Mutations in a nanobody designed against a LAGLIDADG homing endonuclease

The target was a LAGLIDADG homing endonuclease from Lachnospiraceae, or possibly one domain of it: MESKKTSFWITYRDSESYPTASDAYGKWVCTFSDRSRIARICQDAVAEHIVPESKYTDADAGQCCFYLNGTDLASQERILGYLILNGVIPETVYGRLDNIPFELEQRTGGASPVPFCLDHFINLYTGEFII

The starting binder was a nanobody (VHH), numbered here sequentially along the chain: QVQLQESGGGLVQAGGSLRLSCAASGSISSFIMLTWYRQAPGKQREWVATMIRNGVAFYASSVEGRFTLSRDNAKNTVYLQMNSLKPEDTAVYYCNLQIRRENYWGQGTQVTVSS

Modelled complex:
């Protein structure tokens, strides 16, 4: 049994196309409450080459993360379309999509920078791409 | 079809400043992301900075605090103000405009920083 100080995550990585380090590398962060469902979604996102990396909290509920180069618009469209299709993005009590954040990798030990959120790309009420 | 033209490059001594321009042949108010990249001889292209539609900008760690993006929608132009230049900033700088499912690139402008 492995015991890790940071091993509260189950992580999937594309070993052949995993990108090299980049300051623009970041993640979409969502919550989940169905572990078996989110496990399949995270695995499939990597296996189908939608993102190079995904992870979820090793628990019945928690966070899930989908990693990509933040400046690659085609990749953003693919992952967001995938998340919407699979119903990963929770809705607010008002029936719109949560404005989930895109977080860059932490650089200074403080809060991760959030250059943009879902509403930069998606109409939160319709689920359609803006433009 | 949008065409992009970079300008403002040149030779400058270390510690100096340059302002690069990326002029578009059409409106830039509809871009999703506008990005500067750079490429030095024999190296891979490196991300420098990105501006999103609402004007928020973010930067590579190597340039943060020294480089600043801005835009002038009336002139369809984005600027990269480069201060405290270092020899390591020597590269051809490329402007990239992303609209949904479309990528436009300029031809590049040379920046040379002498020590």
């Amino acid at each position: 049994m492995e015991s890790k100080k940071t091993s509260f995550w189950i992580t999937y990585r594309d070993s052949e196309s995993y990108p090299t380090a980049s300051d623009a590398y970041g993640k979409w962060v969502c919550t989940f409450s169905d572990r078996s469902r989110i496990a399949r979604i995270c695995q499939d996102a990597v296996a189908e080459h939608i993102v190079p990396e995904s992870k979820y909290t090793d628990a019945d509920a928690g966070q899930c993360c989908f990693y990509l180069n933040g400046t690659d618009l085609a990749s953003q469209e693919r992952i967001l379309g995938y998340l919407i299709l699979n119903g990963v993005i929770p809705e607010t009590v008002y029936g719109r999509l949560d404005n989930i954040p895109f977080e860059l990798e932490q650089r200074t030990g403080g809060a991760s920078p959030v250059p943009f959120c879902l509403d930069h790309f998606i109409n939160l009420y319709t689920g359609e791409f803006i433009i | 079809q949008v065409q992009l033209q970079e300008s403002g490059g040149g030779l400058v001594q270390a510690g100096g400043s340059l302002r690069l321009s990326c002029a578009a042949s059409g409106s830039i108010s509809s871009f999703i992301m506008l990005t500067w990249y750079r490429q030095a001889p024999g190296k891979q292209r490196e991300w420098v900075a990105t501006m999103i539609r609402n004007g928020v900008a973010f930067y590579a760690s190597s340039v943060e605090g020294r480089f600043t993006l801005s835009r002038d929608n009336a002139k369809n132009t984005v600027y990269l103000q480069m201060n405290s230049l270092k020899p390591e900033d020597t590269a051809v700088y490329y402007c990239n405009l992303q609209i949904r499912r479309e990528n436009y690139w300029g031809q590049g402008t040379q920046v040379t920083v002498s020590s």

Every structure and binding outcome below is a prediction from a computed model of the interface, and none was measured.

Following I52→L in CDR2, the target was predicted to be bound better than by the starting design. Isoleucine and leucine both rested against target F116 and H120, so the partners did not change. Leucine branches one carbon farther from the backbone, which may have let it fit the two rings more comfortably. This variant became the template, the design on which further mutations were made.

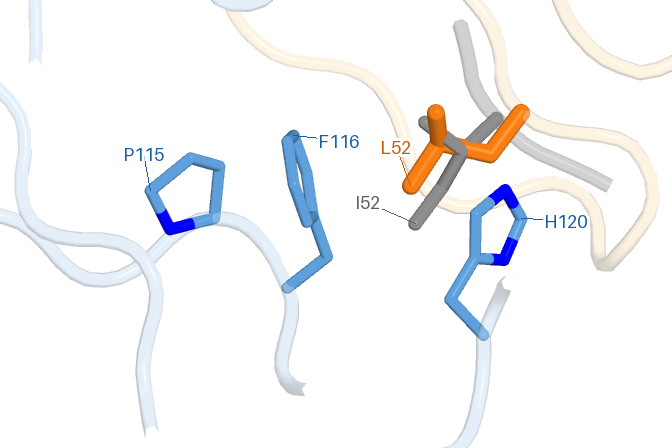
I52→L is shown with the old side chain in gray, the new one in orange, and target P115, F116 and H120 in blue. In every panel, a dashed line is a polar contact in that particular model; some don't hold up in repeat predictions, and the text doesn't count them.

The R100→K variant, in CDR3, showed reduced predicted binding. Arginine had formed a salt bridge with target E77 and lain against target F129 and I131, whereas lysine only grazed I131. Binder R101 took over the salt bridge, but binder Q98 lost its hydrogen bond to the backbone of target L73. Keeping the positive charge was apparently not enough to preserve the loop's interactions.

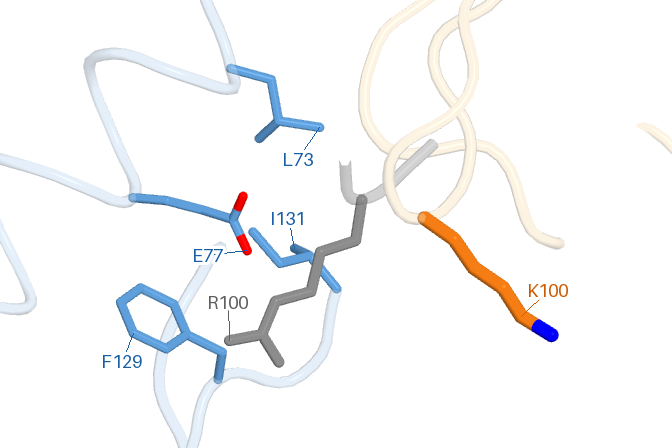
R100→K is shown with target L73, E77, F129 and I131.

The F58→H form of the binder was predicted to grip the target far less tightly than the template. In CDR2, phenylalanine had nestled against target T71, P115 and F116. The variant could not be placed reliably on the target, so its contacts were unknown. A smaller, more polar ring probably suited this largely nonpolar patch poorly.

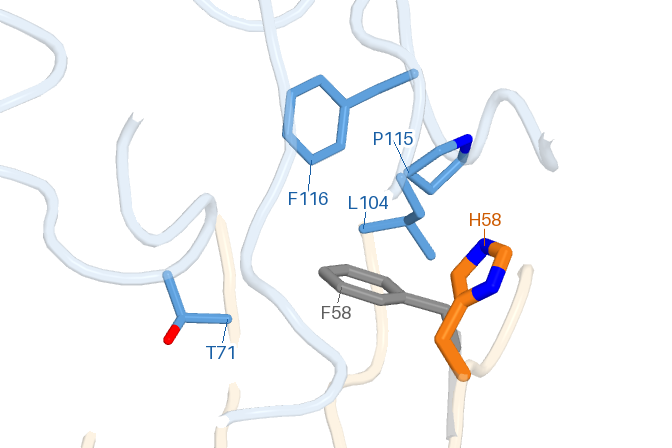
F58→H is shown with target T71, L104, P115 and F116.

The modelled interaction of the T50→Q variant lost a great deal of strength against the template. This CDR2 threonine had sat directly against target T71, and with glutamine no dependable binding arrangement emerged. The longer side chain may have lacked room beside a target residue that several other binder residues also surrounded.

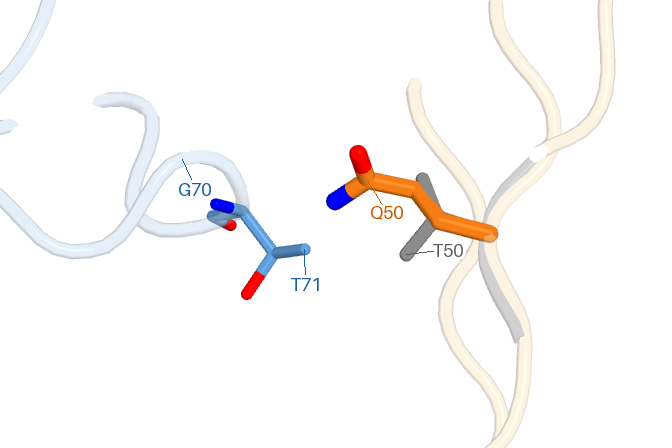
T50→Q is overlaid on the template's pose, beside target G70 and T71.

M33→S + V56→W + F58→D + I99→E was evaluated next and gave a far looser predicted binder. In the template, M33 of CDR1 had contacted target T71, F116 and F121, and binder F58 had covered the adjoining patch. Binder V56 and I99 had only brushed target P115 and L73, respectively. The variant's placement was uncertain. Losing two well-packed hydrophobic side chains was a plausible cause, but no single mutation could be blamed.

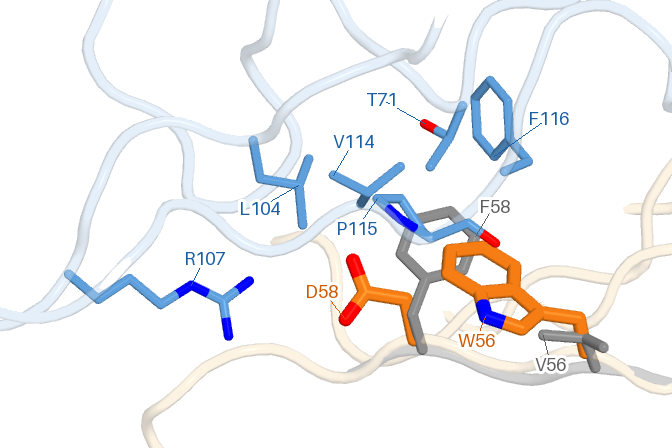
F58→D and V56→W are overlaid on the template's pose, near target T71, L104, R107, P115 and F116.

Variant T35→Y behaved in the model as a severely compromised binder. Threonine at this CDR1 position had made only light contact with target T71, and the tyrosine variant yielded no trustworthy complex. Since there was little contact to lose, the likelier problem was the bulk of an aromatic ring in a confined space.

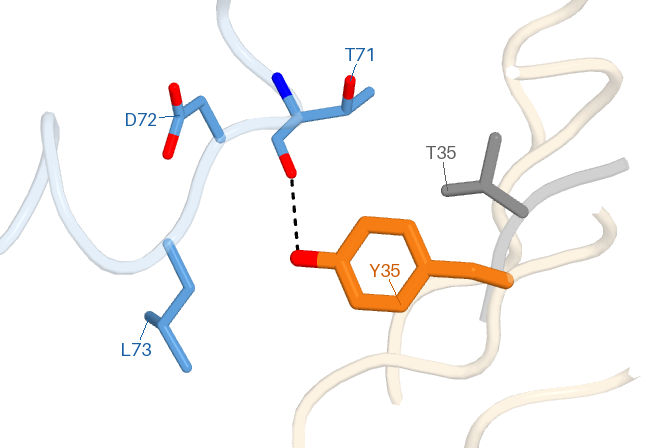
T35→Y is shown with target T71, D72 and L73.

Following I32→Y + T50→S + L52→F + Y59→R, the target was expected to be bound far worse than by the template. Binder I32, in CDR1, had leaned on target L73, F121 and I131, while binder T50 had met target T71 and binder L52 had met target F116 and H120. The backbone of binder Y59 had hydrogen-bonded to target R107. With no reliable structure for the variant, the effects of the four mutations could not be separated.

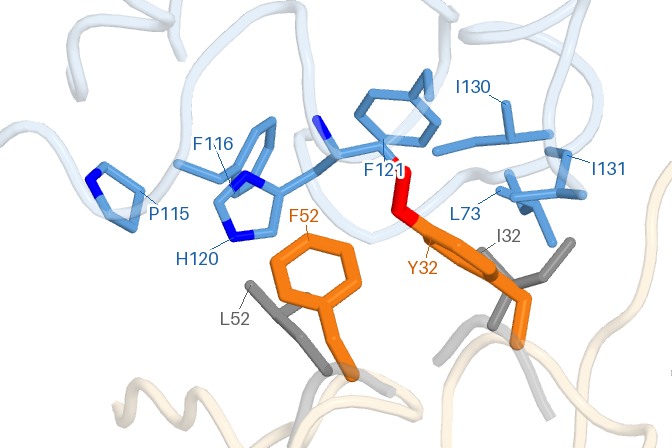
I32→Y and L52→F are shown with target L73, F116, H120, F121 and I131.

The L52→S variant showed greatly reduced predicted binding. Leucine had filled the space next to target F116 and H120, and with serine the model found no convincing fit. A short, polar side chain presumably could not cover those rings, which suggested that this position needed some hydrophobic bulk.

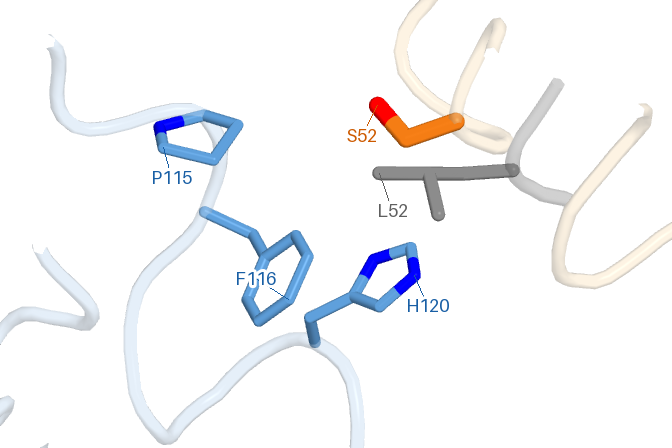
L52→S is shown with target P115, F116 and H120.

The F58→Y form was computed to hold the target far less tightly than the template. The mutation added only a hydroxyl to the ring that had lain against target T71, P115 and F116, yet the binder's position became uncertain. Together with the histidine result, this suggested a snug site with little tolerance for polar groups.

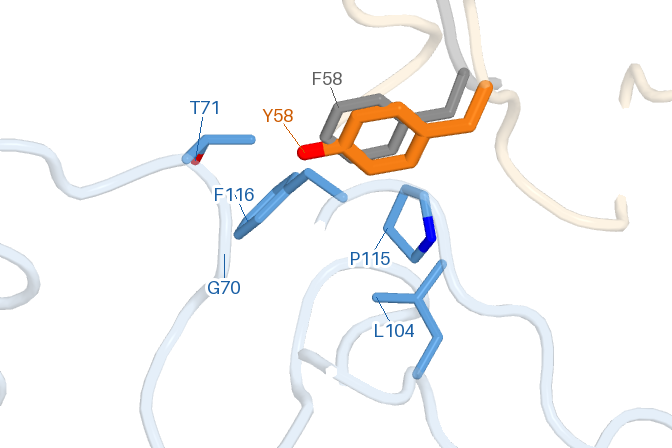
F58→Y is shown with target G70, T71, L104, P115 and F116.

The predicted interaction of the L52→F + N54→I + F58→Y + Y59→R variant was much weaker than the template's. All four sites lay in CDR2, where N54 had only skimmed target H120 and the others had engaged target T71, R107, P115, F116 and H120 between them. The new contacts could not be determined. F58→Y had caused a large loss alone and may have been sufficient here, so little was learned about its companions.

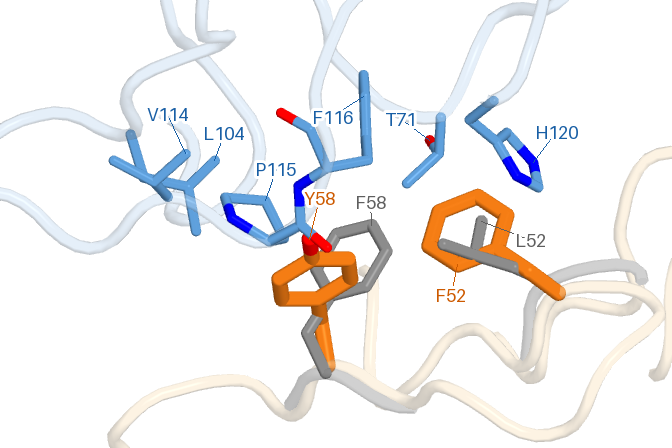
F58→Y and L52→F are overlaid on the template's pose, near target T71, P115, F116 and H120.

When R100→V was evaluated, the result was a looser predicted binder than the template. Valine made only glancing contact with target L73 and E77, giving up arginine's salt bridge to E77 and its packing against target F129 and I131. A short hydrocarbon side chain cannot hydrogen-bond to a carboxylate, which probably contributed to the loss.

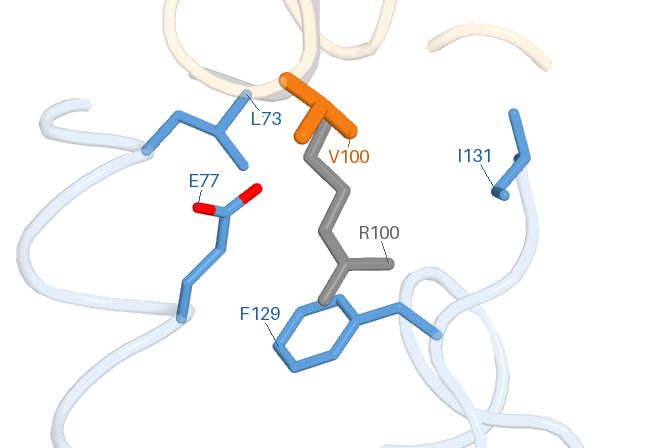
R100→V is shown with target L73, E77, F129 and I131.

Variant I99→S behaved as an improved binder in the model. This CDR3 residue scarcely touched target L73 before or after, and the differences appeared in CDR1. Binder M33 gained contact with target L73 and lost it with target F116, while binder I32 lost contact with target F121. These shifts did not clearly explain the gain. The template now carried I52→L + I99→S.

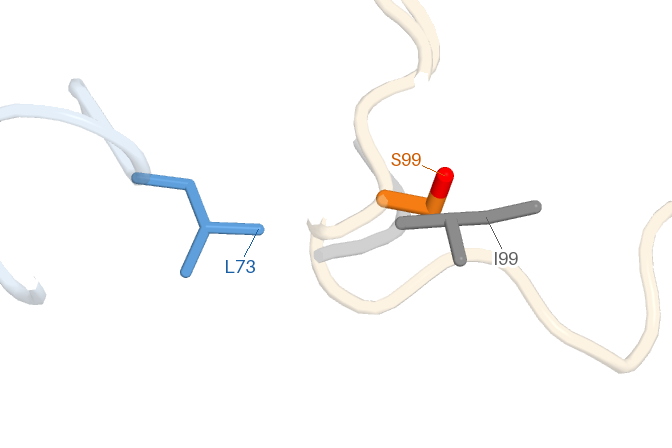
I99→S is shown with target L73.

Following R53→K in CDR2, the target was predicted to be bound about as well as by the template. Arginine had made only marginal contact with target H120, I130 and I131, and lysine made no consistent contact at all. Those light touches apparently contributed little, and the template kept its arginine.

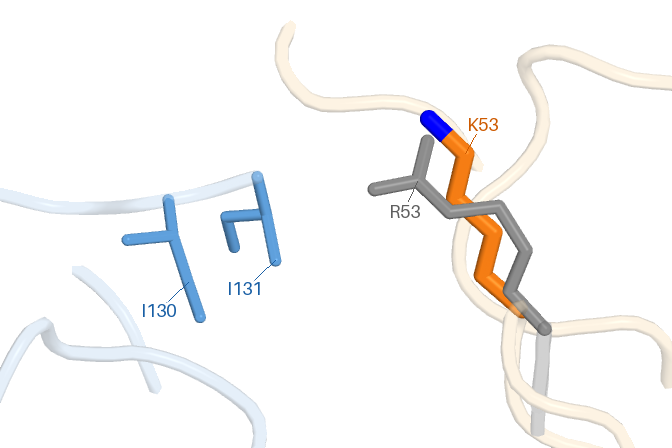
R53→K is shown with target I130 and I131.

The R100→N variant showed weaker computed binding. In the current template, arginine had paired with target E77, packed against target F129 and I131, and hydrogen-bonded to the I131 backbone. Asparagine only brushed target L73, E77 and I131. Although it can form hydrogen bonds, it seemed too short to make them here.

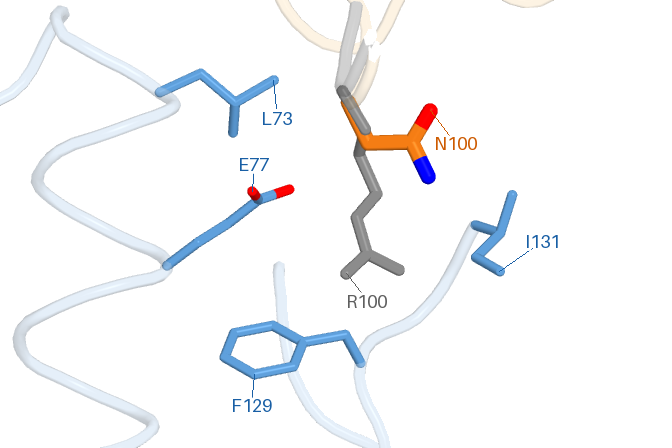
R100→N is shown with target L73, E77, F129 and I131.

The L52→F form was predicted to grip the target less tightly than the template. Phenylalanine kept leucine's contacts with target F116 and H120 and also reached target F121, so the contacts alone did not account for the decline. The larger, rigid ring may have fitted less easily among the target's own rings.

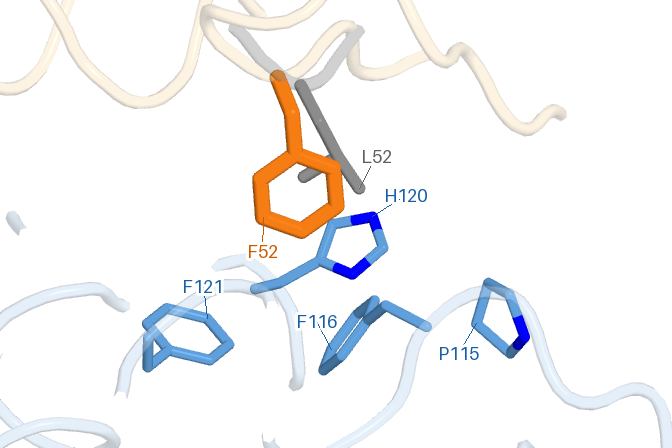
L52→F is shown with target P115, F116, H120 and F121.

The modelled interaction of the S99→D variant lost strength against the template. Aspartate, like serine, hardly touched target L73. Elsewhere, packing against target I131 passed from binder I32 to binder R53. A negative charge may have been unwelcome in a loop that faced target E77, although the contacts gave no direct evidence of repulsion.

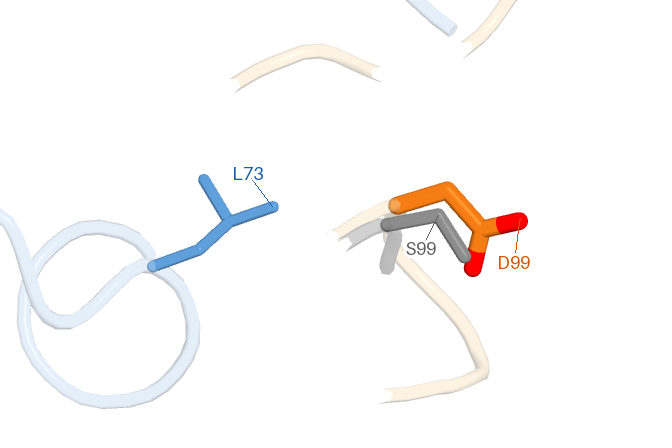
S99→D is shown with target L73.

Evaluation of I32→A + R53→K + N54→S + R100→H gave a tighter predicted binder than the template. Despite its smaller size, binder A32 still contacted target L73 and I131, and binder K53 stayed at the periphery. Binder S54 lay against target H120 and hydrogen-bonded to it, where asparagine had only grazed it. Binder H100 replaced arginine's salt bridge and other contacts with a hydrogen bond to target E77. Binder M33, L52 and V56 also gained contacts with target D72, F121 and H120, respectively. Closer engagement around H120 may have outweighed what arginine had supplied, but no one mutation could be credited. All four were kept.

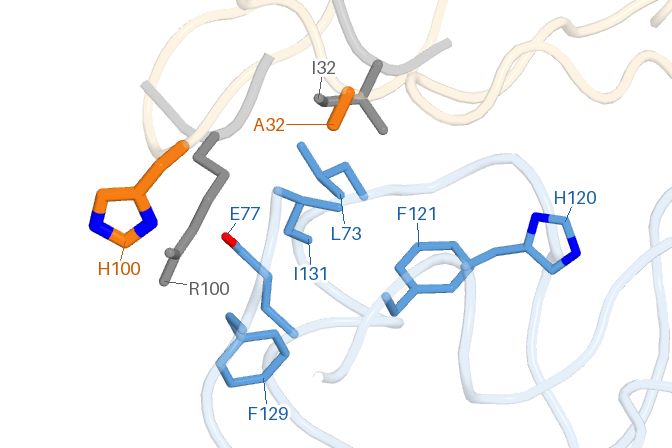
R100→H and I32→A are shown with target L73, E77, H120, F121, F129 and I131.

The best design overall carried I32→A + I52→L + R53→K + N54→S + I99→S + R100→H. Its interface was modelled with confidence, and it was predicted to bind far better than the starting nanobody.

Its sequence was: QVQLQESGGGLVQAGGSLRLSCAASGSISSFAMLTWYRQAPGKQREWVATMLKSGVAFYASSVEGRFTLSRDNAKNTVYLQMNSLKPEDTAVYYCNLQSHRENYWGQGTQVTVSS

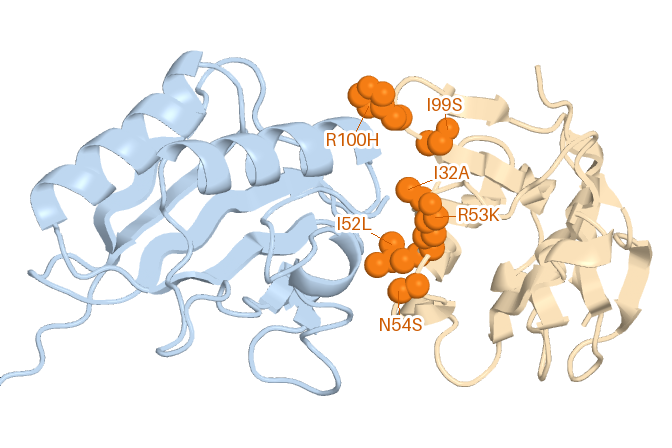
The final complex is shown with the target in pale blue, the binder in pale orange, and side chains that differ from the start as orange spheres.

The predictions favored a closely fitted, mostly hydrophobic center over target T71, L73, P115, F116, H120 and F121. On the binder, this meant phenylalanine at 58, leucine at 52 and compact threonines at 35 and 50, with M33 and A32 packing alongside. Serine was preferred to isoleucine or aspartate at 99, although that position hardly met the target.

Polar contacts surrounded this center in the best model. Binder S54 hydrogen-bonded to target H120, binder Q98 to the backbone of target T71 and L73, and binder Y37 to target T71. Position 100 appeared to need a side chain that bonded directly to target E77, as arginine did and as histidine did in combination with other mutations. Binder W47, A60 and S61 gathered around target D23, while binder E64 and the Y59 backbone held target R107. Q98 and the framework residues were never mutated, so their importance was inferred from contacts alone.

The predictions disfavored histidine or tyrosine at 58, serine or phenylalanine at 52, the larger side chains tried at 35 and 50, aspartate at 99, and lysine, valine or asparagine at 100. Among single mutations, the largest predicted losses came from adding bulk or polarity next to target T71 and from removing the hydrophobic side chain beside target F116 and H120.